The target was dihydrofolate reductase from Clostridiaceae: MLSISVAVANNNVIGIDNKLPWHISEDLKRFKKITSEKKMIMGRKAFESLPGILPNREHIIVTRNKNYKVDSDKVTIVHDLDSLIKEYSKCDDEIFVIGGAEIYEHFLPYVDKIYLTTIDEDFKGDTFFPEVNYDEFKVEYKSEKFTDEKNGLHYTFIDYKRI

The starting antibody Fv, numbered sequentially along each chain: VH: QVQLKESGPGLVAPSQSLSITCTVSGFSLSSSEVNWIRQPPGKGLEWLGMIDLSGKTRYNSALKSRLSITKDNSKSQVFLKMNSLQTDDTARYYCARGYFTYESGLFFDYWGQGTLVTVSA VL: DIQMTQTTSSLSASLGDRVTISCRASHDIGEDVNWYQQKPDGTLKLLIYYADYLRSGVPSRFSGSGSGTDYSLTISNLEQEDVATYFCQQYRAYPETFGGGTKLEIK

In silico complex, binder last:
Amino acid sequence: MLSISVAVANNNVIGIDNKLPWHISEDLKRFKKITSEKKMIMGRKAFESLPGILPNREHIIVTRNKNYKVDSDKVTIVHDLDSLIKEYSKCDDEIFVIGGAEIYEHFLPYVDKIYLTTIDEDFKGDTFFPEVNYDEFKVEYKSEKFTDEKNGLHYTFIDYKRI
Amino acid sequence: QVQLKESGPGLVAPSQSLSITCTVSGFSLSSSEVNWIRQPPGKGLEWLGMIDLSGKTRYNSALKSRLSITKDNSKSQVFLKMNSLQTDDTARYYCARGYFTYESGLFFDYWGQGTLVTVSA
Amino acid sequence: DIQMTQTTSSLSASLGDRVTISCRASHDIGEDVNWYQQKPDGTLKLLIYYADYLRSGVPSRFSGSGSGTDYSLTISNLEQEDVATYFCQQYRAYPETFGGGTKLEIK
Repeated sequence: MLSISVAVANNNVIGIDNKLPWHISEDLKRFKKITSEKKMIMGRKAFESLPGILPNREHIIVTRNKNYKVDSDKVTIVHDLDSLIKEYSKCDDEIFVIGGAEIYEHFLPYVDKIYLTTIDEDFKGDTFFPEVNYDEFKVEYKSEKFTDEKNGLHYTFIDYKRI
Repeated sequence: QVQLKESGPGLVAPSQSLSITCTVSGFSLSSSEVNWIRQPPGKGLEWLGMIDLSGKTRYNSALKSRLSITKDNSKSQVFLKMNSLQTDDTARYYCARGYFTYESGLFFDYWGQGTLVTVSA
Repeated sequence: DIQMTQTTSSLSASLGDRVTISCRASHDIGEDVNWYQQKPDGTLKLLIYYADYLRSGVPSRFSGSGSGTDYSLTISNLEQEDVATYFCQQYRAYPETFGGGTKLEIK
């Protein structure tokens, strides 16, 4: 089963210069909670933006560079997106697609769930979440609107499940 | 290669103003935040404030009335100004890049070498 | 303000030892804590972020742990290059604050 986890600004921004334009502590805690002990699919640039390998998770890195190597038992390199879709679309385990934008776009037609964080502000960015037809999904959970005490940003968690 | 370098006056008289320039390279000020931290001799680190990618600022409330942080994106420079200096403002002043991405939290991934500012008559 | 306390200001240990440096927050900071190494020349480097995540390029003998108000940095199999001062730092709330530091010496 494939799932997306993503935080999105009002203007659909998800990143700038391979980084997040915002910091929301509770969103990061939620991301850690839902992805712990799971497999995560990500593009090479998204992986390289991490300051290190995340503990207790498997990293599946998608790249066309057949010589790309990472020396870790927590990392698997894959060169073919369609093989991942074929393998994990029918898998009982929940496999997370965590970006960037190109990876989200390729996986979006095949995911069963979207764990969405909406942030009620426009941000400058160079990376955007692909357009989603939310009529294909039902809301499984929607939180109240929270305010981050450090930066004052308003955000909401919304879990979508494909109908 | 990400680098930050502070340039300051070295010696400043009490009651005067401090101006320090942080020159950055290897990243854009339009996409990253820069933080200012100081360390008095033999003591710990004190966060002074930051300027974010949009030019918004936050200051340590204990120092807010004396601090001003500005930047020039086209020159890759961030400026710290502190008014009404006293001898206990003697410290090494650092600029550092604030960084955050997937589940990383916020941290200072690259620091300048720091510049010593001595406040003495 | 959130106060960060490192009760041990100085620590002496032998090569190959395992040491633990403690850090306590005045409030629950929800793992919003980092650890920095300051070498004797004043150079600062990020070691551990988000309480227990190891930065790429940092030796695996460094590890972080903790939750709530109590956090620690552990260095196993001490090496001479580990002579430094170690700071915890919270970013849960403004102002961001550091512990007082723990100076590690090899003896």

All structures and binding effects here are computed predictions that would need testing at the bench.

## Design 1

VH T101S with VL G30L, Y49R and Y91W was predicted to be a large setback against the starting antibody. The original residues had touched the target at S49 and L50, K29, P51 and G52, and H23 and K150, respectively. The variant could not be placed reliably, so contacts offered no explanation.

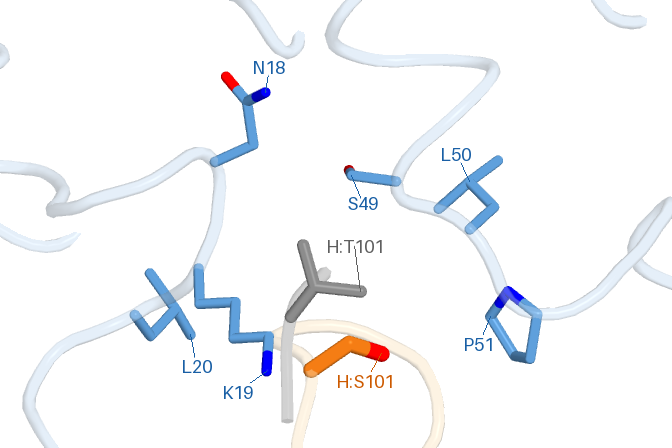
VH T101S near target S49, L50 and P51, with the old side chain gray, the new one orange and target residues blue. Throughout, dashed lines are the polar contacts of just the one model drawn; the text counts only contacts that most of the models share.

## Design 2

With VH S104P, L106I and F107L plus VL Y49G, predicted affinity declined. VH S104, VH F107 and VL Y49 had all rested against target P51, and none of their replacements did; VH P104 met target L28 instead. VH I106 reached P51, but perhaps could not compensate for two lost aromatic rings.

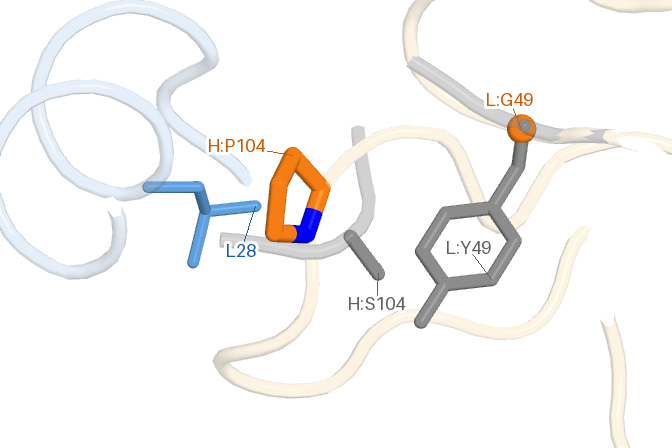
VH S104P and VL Y49G with target L28, the old binder overlaid on the new pose.

## Design 3

VH T101H with VL L54W, S56L and Y94W had an unfavorable predicted effect on binding. VH H101 hydrogen-bonded to the backbone of target S49, and VL W94 to that of K150. VL L56 kept the backbone bond to target P51, while VL W54 stayed peripheral. These contacts did not explain the decline.

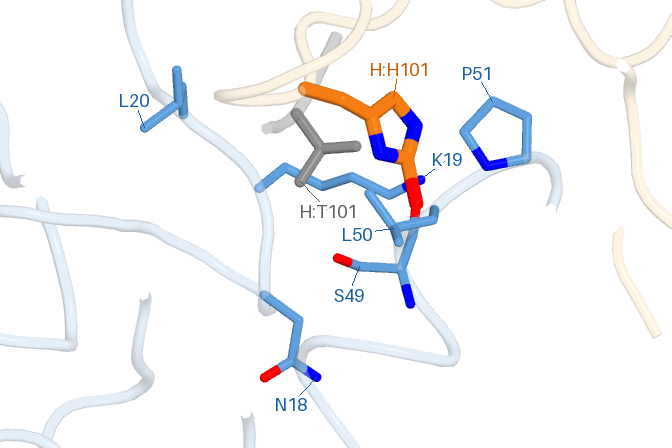
VH T101H beside target S49, L50 and P51.

## Design 4

The computed verdict on VL Y49G alone was detrimental. This framework tyrosine had lain against target P51 and hydrogen-bonded to the G52 backbone. No dependable pose emerged, but losing that side chain was a plausible cause.

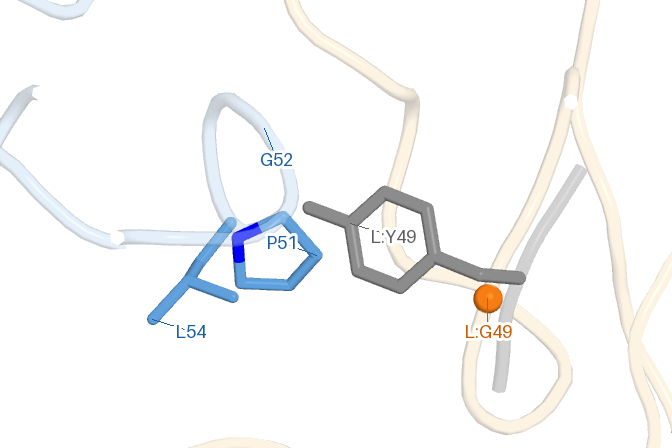
VL Y49G beside target P51, G52 and L54.

## Design 5

In the modelled complex, VH T101F with VL Y53T bound far less favorably than the current lead, still the starting antibody. VH T101 had hydrogen-bonded to target S49, while VL Y53 had covered target K32, L54 and P55 and bonded to R57. The new pose was uncertain, and either mutation could have been responsible.

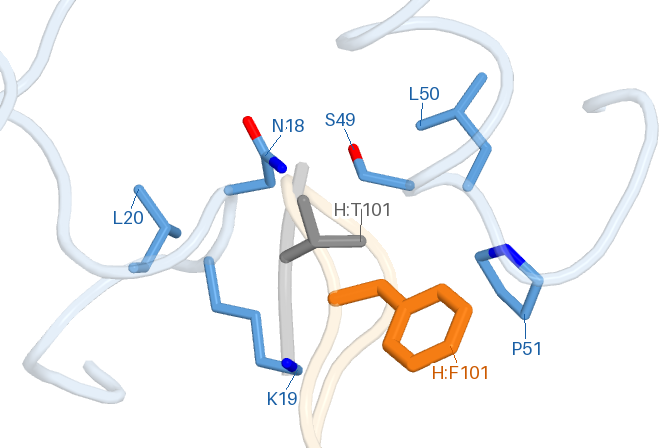
VH T101F near target L20, S49 and L50.

## Design 6

VH E103Y with VL G30D was a predicted improvement and became the current lead. VH E103 had paired with target R57 while lying against hydrophobic F31 and L54. Tyrosine gave up that salt bridge, contacted target F31 and I98, and hydrogen-bonded to the I98 backbone. A ring probably suited these greasy surroundings better than a carboxylate.

VL D30 kept the backbone bond to target K29 and added packing there, although it sat near acidic E26. Neither mutation was tested alone.

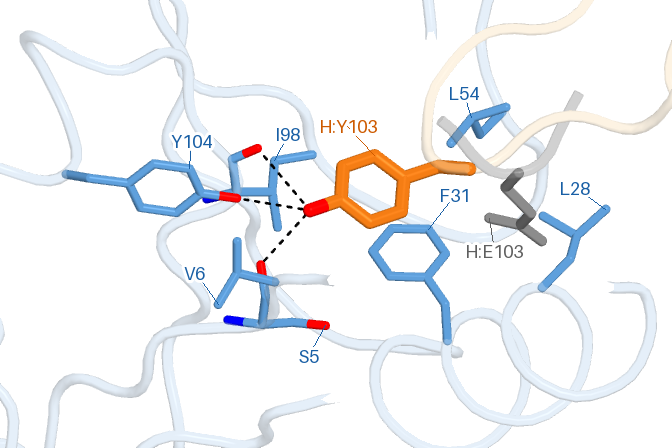
VH E103Y among target F31, L54 and I98.

## Design 7

With VH Y102R, predicted affinity improved, and the mutation was carried forward. The tyrosine in CDR-H3 had simply leaned on target L20. Arginine kept that contact, extended along target V6 and A7, hydrogen-bonded to the side chain and backbone of S5, and formed a salt bridge with D27. Its long stem and charged tip apparently matched a pocket with nonpolar walls and an acidic residue.

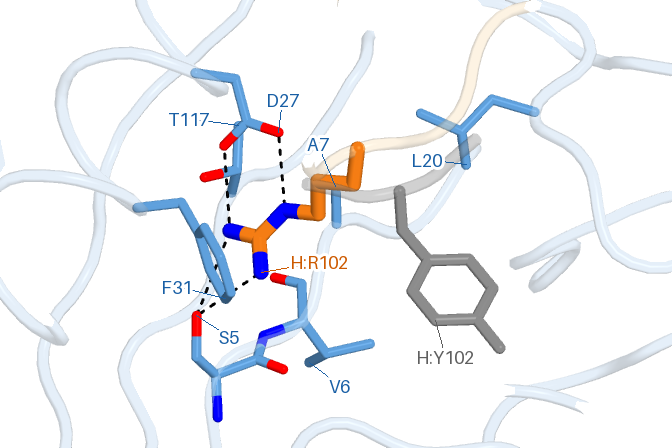
VH Y102R among target S5, V6, A7, L20 and D27.

## Design 8

The predicted effect of VL R92D was strongly unfavorable. This CDR-L3 arginine had bonded to target S25 and paired with E26, despite K29 nearby. Aspartate lost both interactions and only grazed target K150. Reversing the charge beside E26 probably turned attraction into repulsion.

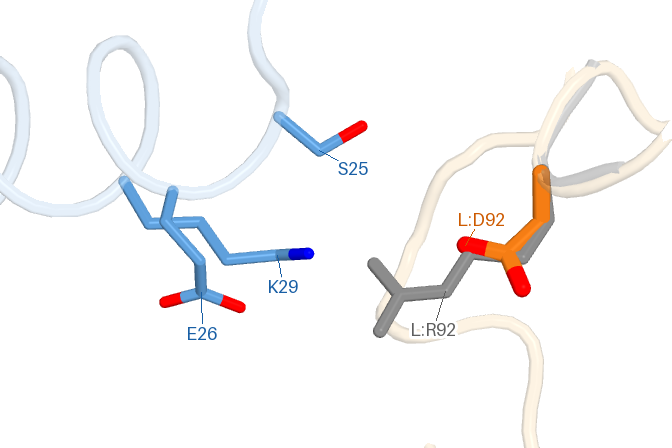
VL R92D near target S25, E26 and K29.

## Design 9

For VH R58K, R102Y and L106Y with VL R55Y, the computed verdict was severely detrimental. VH Y102 still bonded to target S5 but could not form the D27 salt bridge, a likely contributor. New packing by VH Y106 on target H23 and VL Y55 on target P51 did not rescue the design. VH position 58 made little contact either way.

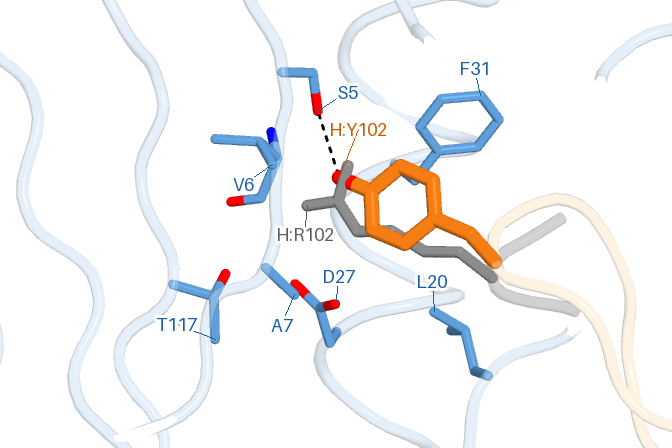
VH R102Y among target S5, L20, D27 and F31.

## Design 10

VH R102H with Y103F bound less favorably than the current lead when modelled. Histidine retained only target L20, apparently too short to reach S5 and D27. Phenylalanine preserved the packing against target F31, L50, L54 and I98 but lacked the hydroxyl that had bonded to the I98 backbone.

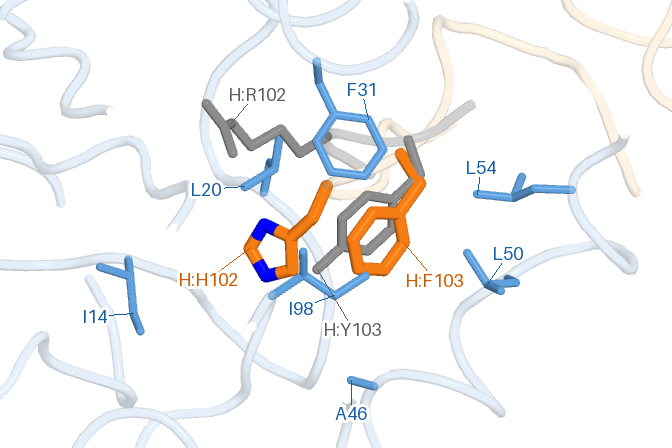
VH R102H and Y103F near target L20, F31 and I98.

## Design 11

VH Y99N was predicted to be a wash and was not kept. Asparagine still rested on target K19 but lost the hydrogen bond to the S49 backbone, suggesting that both the bond and the ring were dispensable.

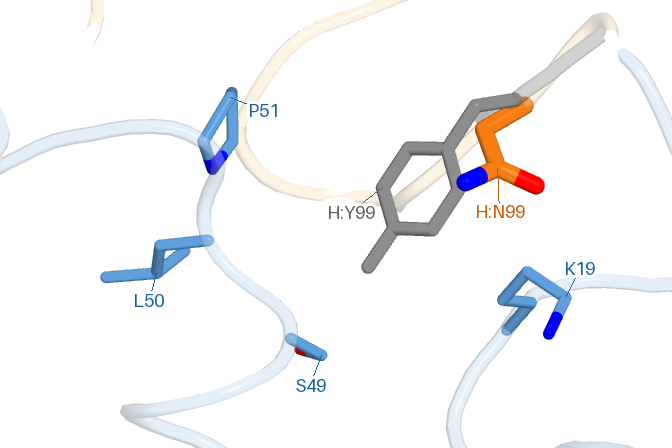
VH Y99N beside target K19 and S49.

## Design 12

With VH R102Y and Y103F, predicted affinity fell sharply. VH Y102 touched only target L20, abandoning S5 and D27, while VH F103 kept its packing without the bond to target I98. VH F100 also lost its backbone bond to target L20. The result again pointed to the arginine's polar contacts.

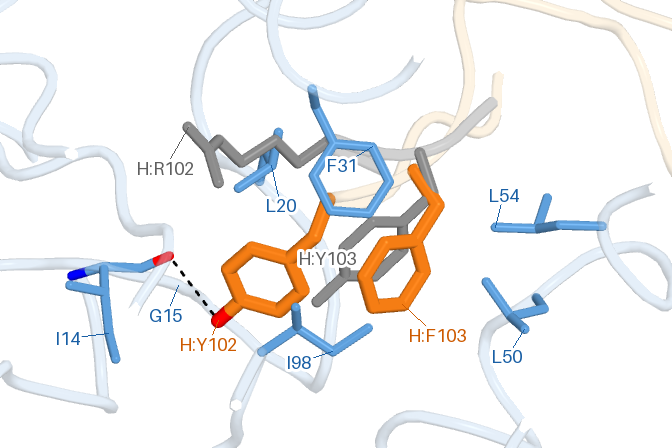
VH R102Y and Y103F near target L20, F31 and I98.

## Design 13

VH S30E and F107Y with VL Y50W and R55F had an unfavorable computed effect. VH E30 gained a salt bridge to target K124, VL F55 settled on target P51, and the other two replacements kept their predecessors' contacts. Elsewhere, VH R102 lost packing against target D27 and VL Y49 lost its bond to target G52. No single cause stood out.

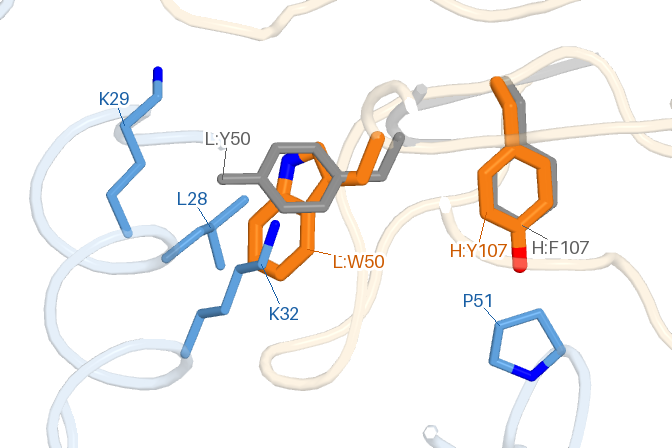
VL Y50W and VH F107Y with target L28, K32 and P51.

## Design 14

VH L106E was judged inconsequential for predicted binding, and the current lead stood. Leucine had hardly reached target H23 and K150, whereas glutamate hydrogen-bonded to the first and formed a salt bridge with the second. The cost of stripping water from the carboxylate may have cancelled those gains.

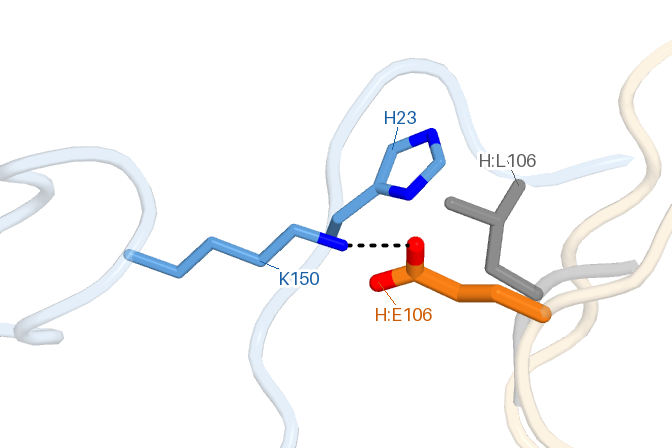
VH L106E beside target H23 and K150.

## Design 15

In the modelled complex, VH F107L with VL V33L, D52E and R55Y bound more favorably than the current lead, and all four mutations were kept. VL E52 reached target K32 for a salt bridge that the shorter aspartate had not made in the lead. VL Y55 lay against target P51, which arginine had only brushed. VH L107 stayed on P51, and VL L33 made no lasting target contact.

Elsewhere, VL D30 paired with target K29, while VH Y99 lost its bond to target S49. Better charge pairing and fuller coverage of the proline plausibly helped, but no mutation could be credited alone.

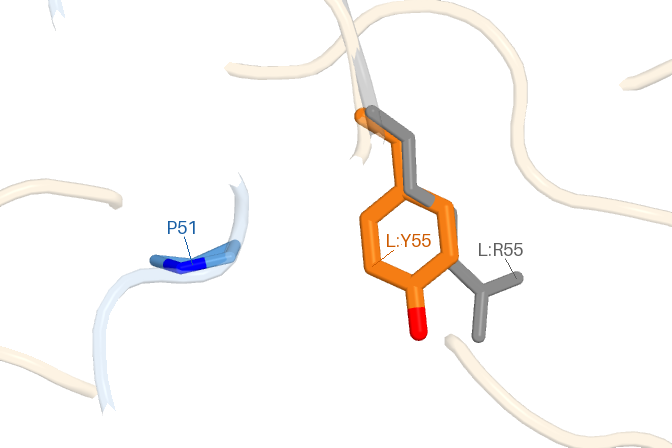
VL R55Y beside target P51.

## Design 16

VH L53G with R97K was a predicted setback. Glycine removed the CDR-H2 leucine's packing against target I16 and P21. VH R97 had sat near the like charge of target K19, and lysine made no stable contact. The lost hydrophobic packing probably outweighed any electrostatic relief.

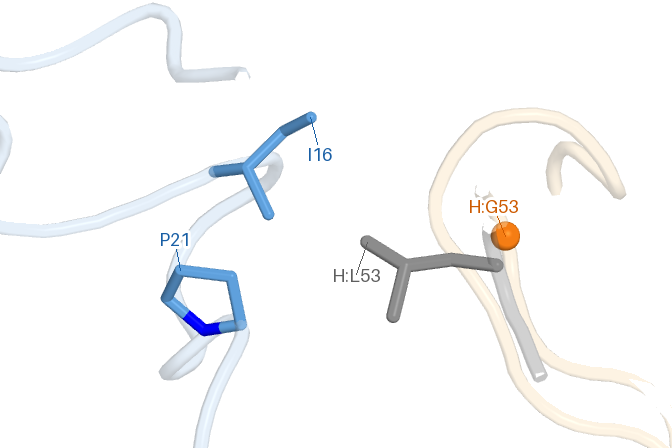
VH L53G beside target I16 and P21.

## Design 17

With VH Y103R and VL Y49G, predicted affinity declined. Arginine touched the same target residues as tyrosine, F31, L50, L54 and I98, but brought a charge among them. Glycine lost the contact with target P51. Since VL Y49G had already hurt alone, the arginine's share remained unclear.

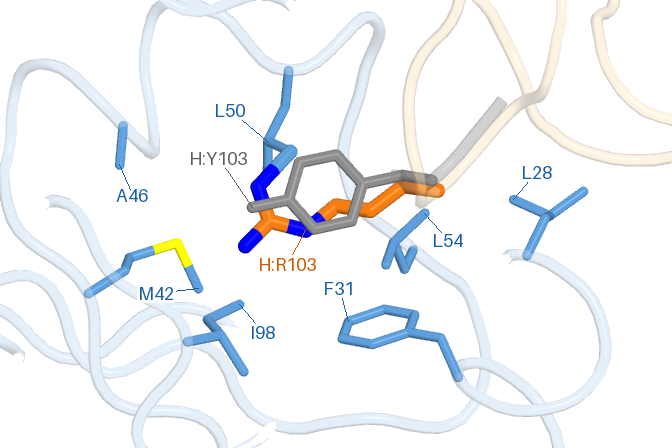
VH Y103R among target F31, L50, L54 and I98.

## The final design

Design 15 was the best overall, with far better predicted binding than the start and a confidently modelled interface. It carried VH Y102R, E103Y and F107L, and VL G30D, V33L, D52E and R55Y.

Its sequence: VH: QVQLKESGPGLVAPSQSLSITCTVSGFSLSSSEVNWIRQPPGKGLEWLGMIDLSGKTRYNSALKSRLSITKDNSKSQVFLKMNSLQTDDTARYYCARGYFTRYSGLLFDYWGQGTLVTVSA VL: DIQMTQTTSSLSASLGDRVTISCRASHDIDEDLNWYQQKPDGTLKLLIYYAEYLYSGVPSRFSGSGSGTDYSLTISNLEQEDVATYFCQQYRAYPETFGGGTKLEIK

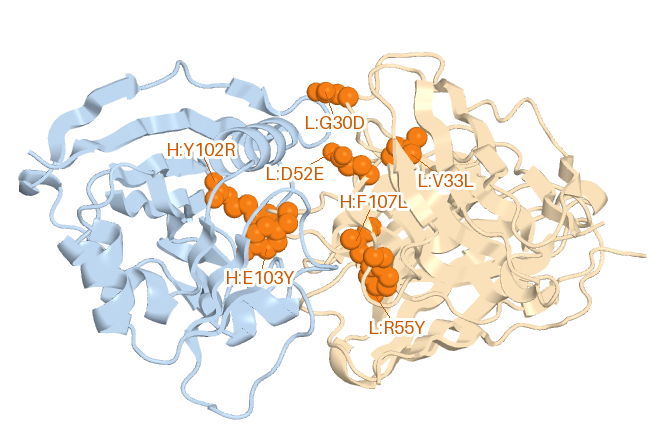
The final complex, with the target pale blue, the binder pale orange and side chains changed from the start as orange spheres.

The predictions favored a CDR-H3 that matched both the charged and hydrophobic parts of the target's pocket. The clearest preference was arginine at VH 102, reaching target S5 and D27. Beside it, tyrosine at VH 103 appeared to suit target F31, L50, L54 and I98.

Around that core, they favored covering target P51 with tyrosine at VL 49. Evidence from combined mutations also supported tyrosines at VL 53 and 55, a hydrophobic VH 53 against target I16 and P21, and acidic residues at VL 30 and 52 facing target K29 and K32.

They argued against aromatic replacements at VH 102, aspartate at VL 92, and trimming packing residues to glycine. Every design that altered VH T101 also fared worse, though always alongside other mutations. An extra salt bridge, as at VH 106, did not by itself ensure better predicted binding.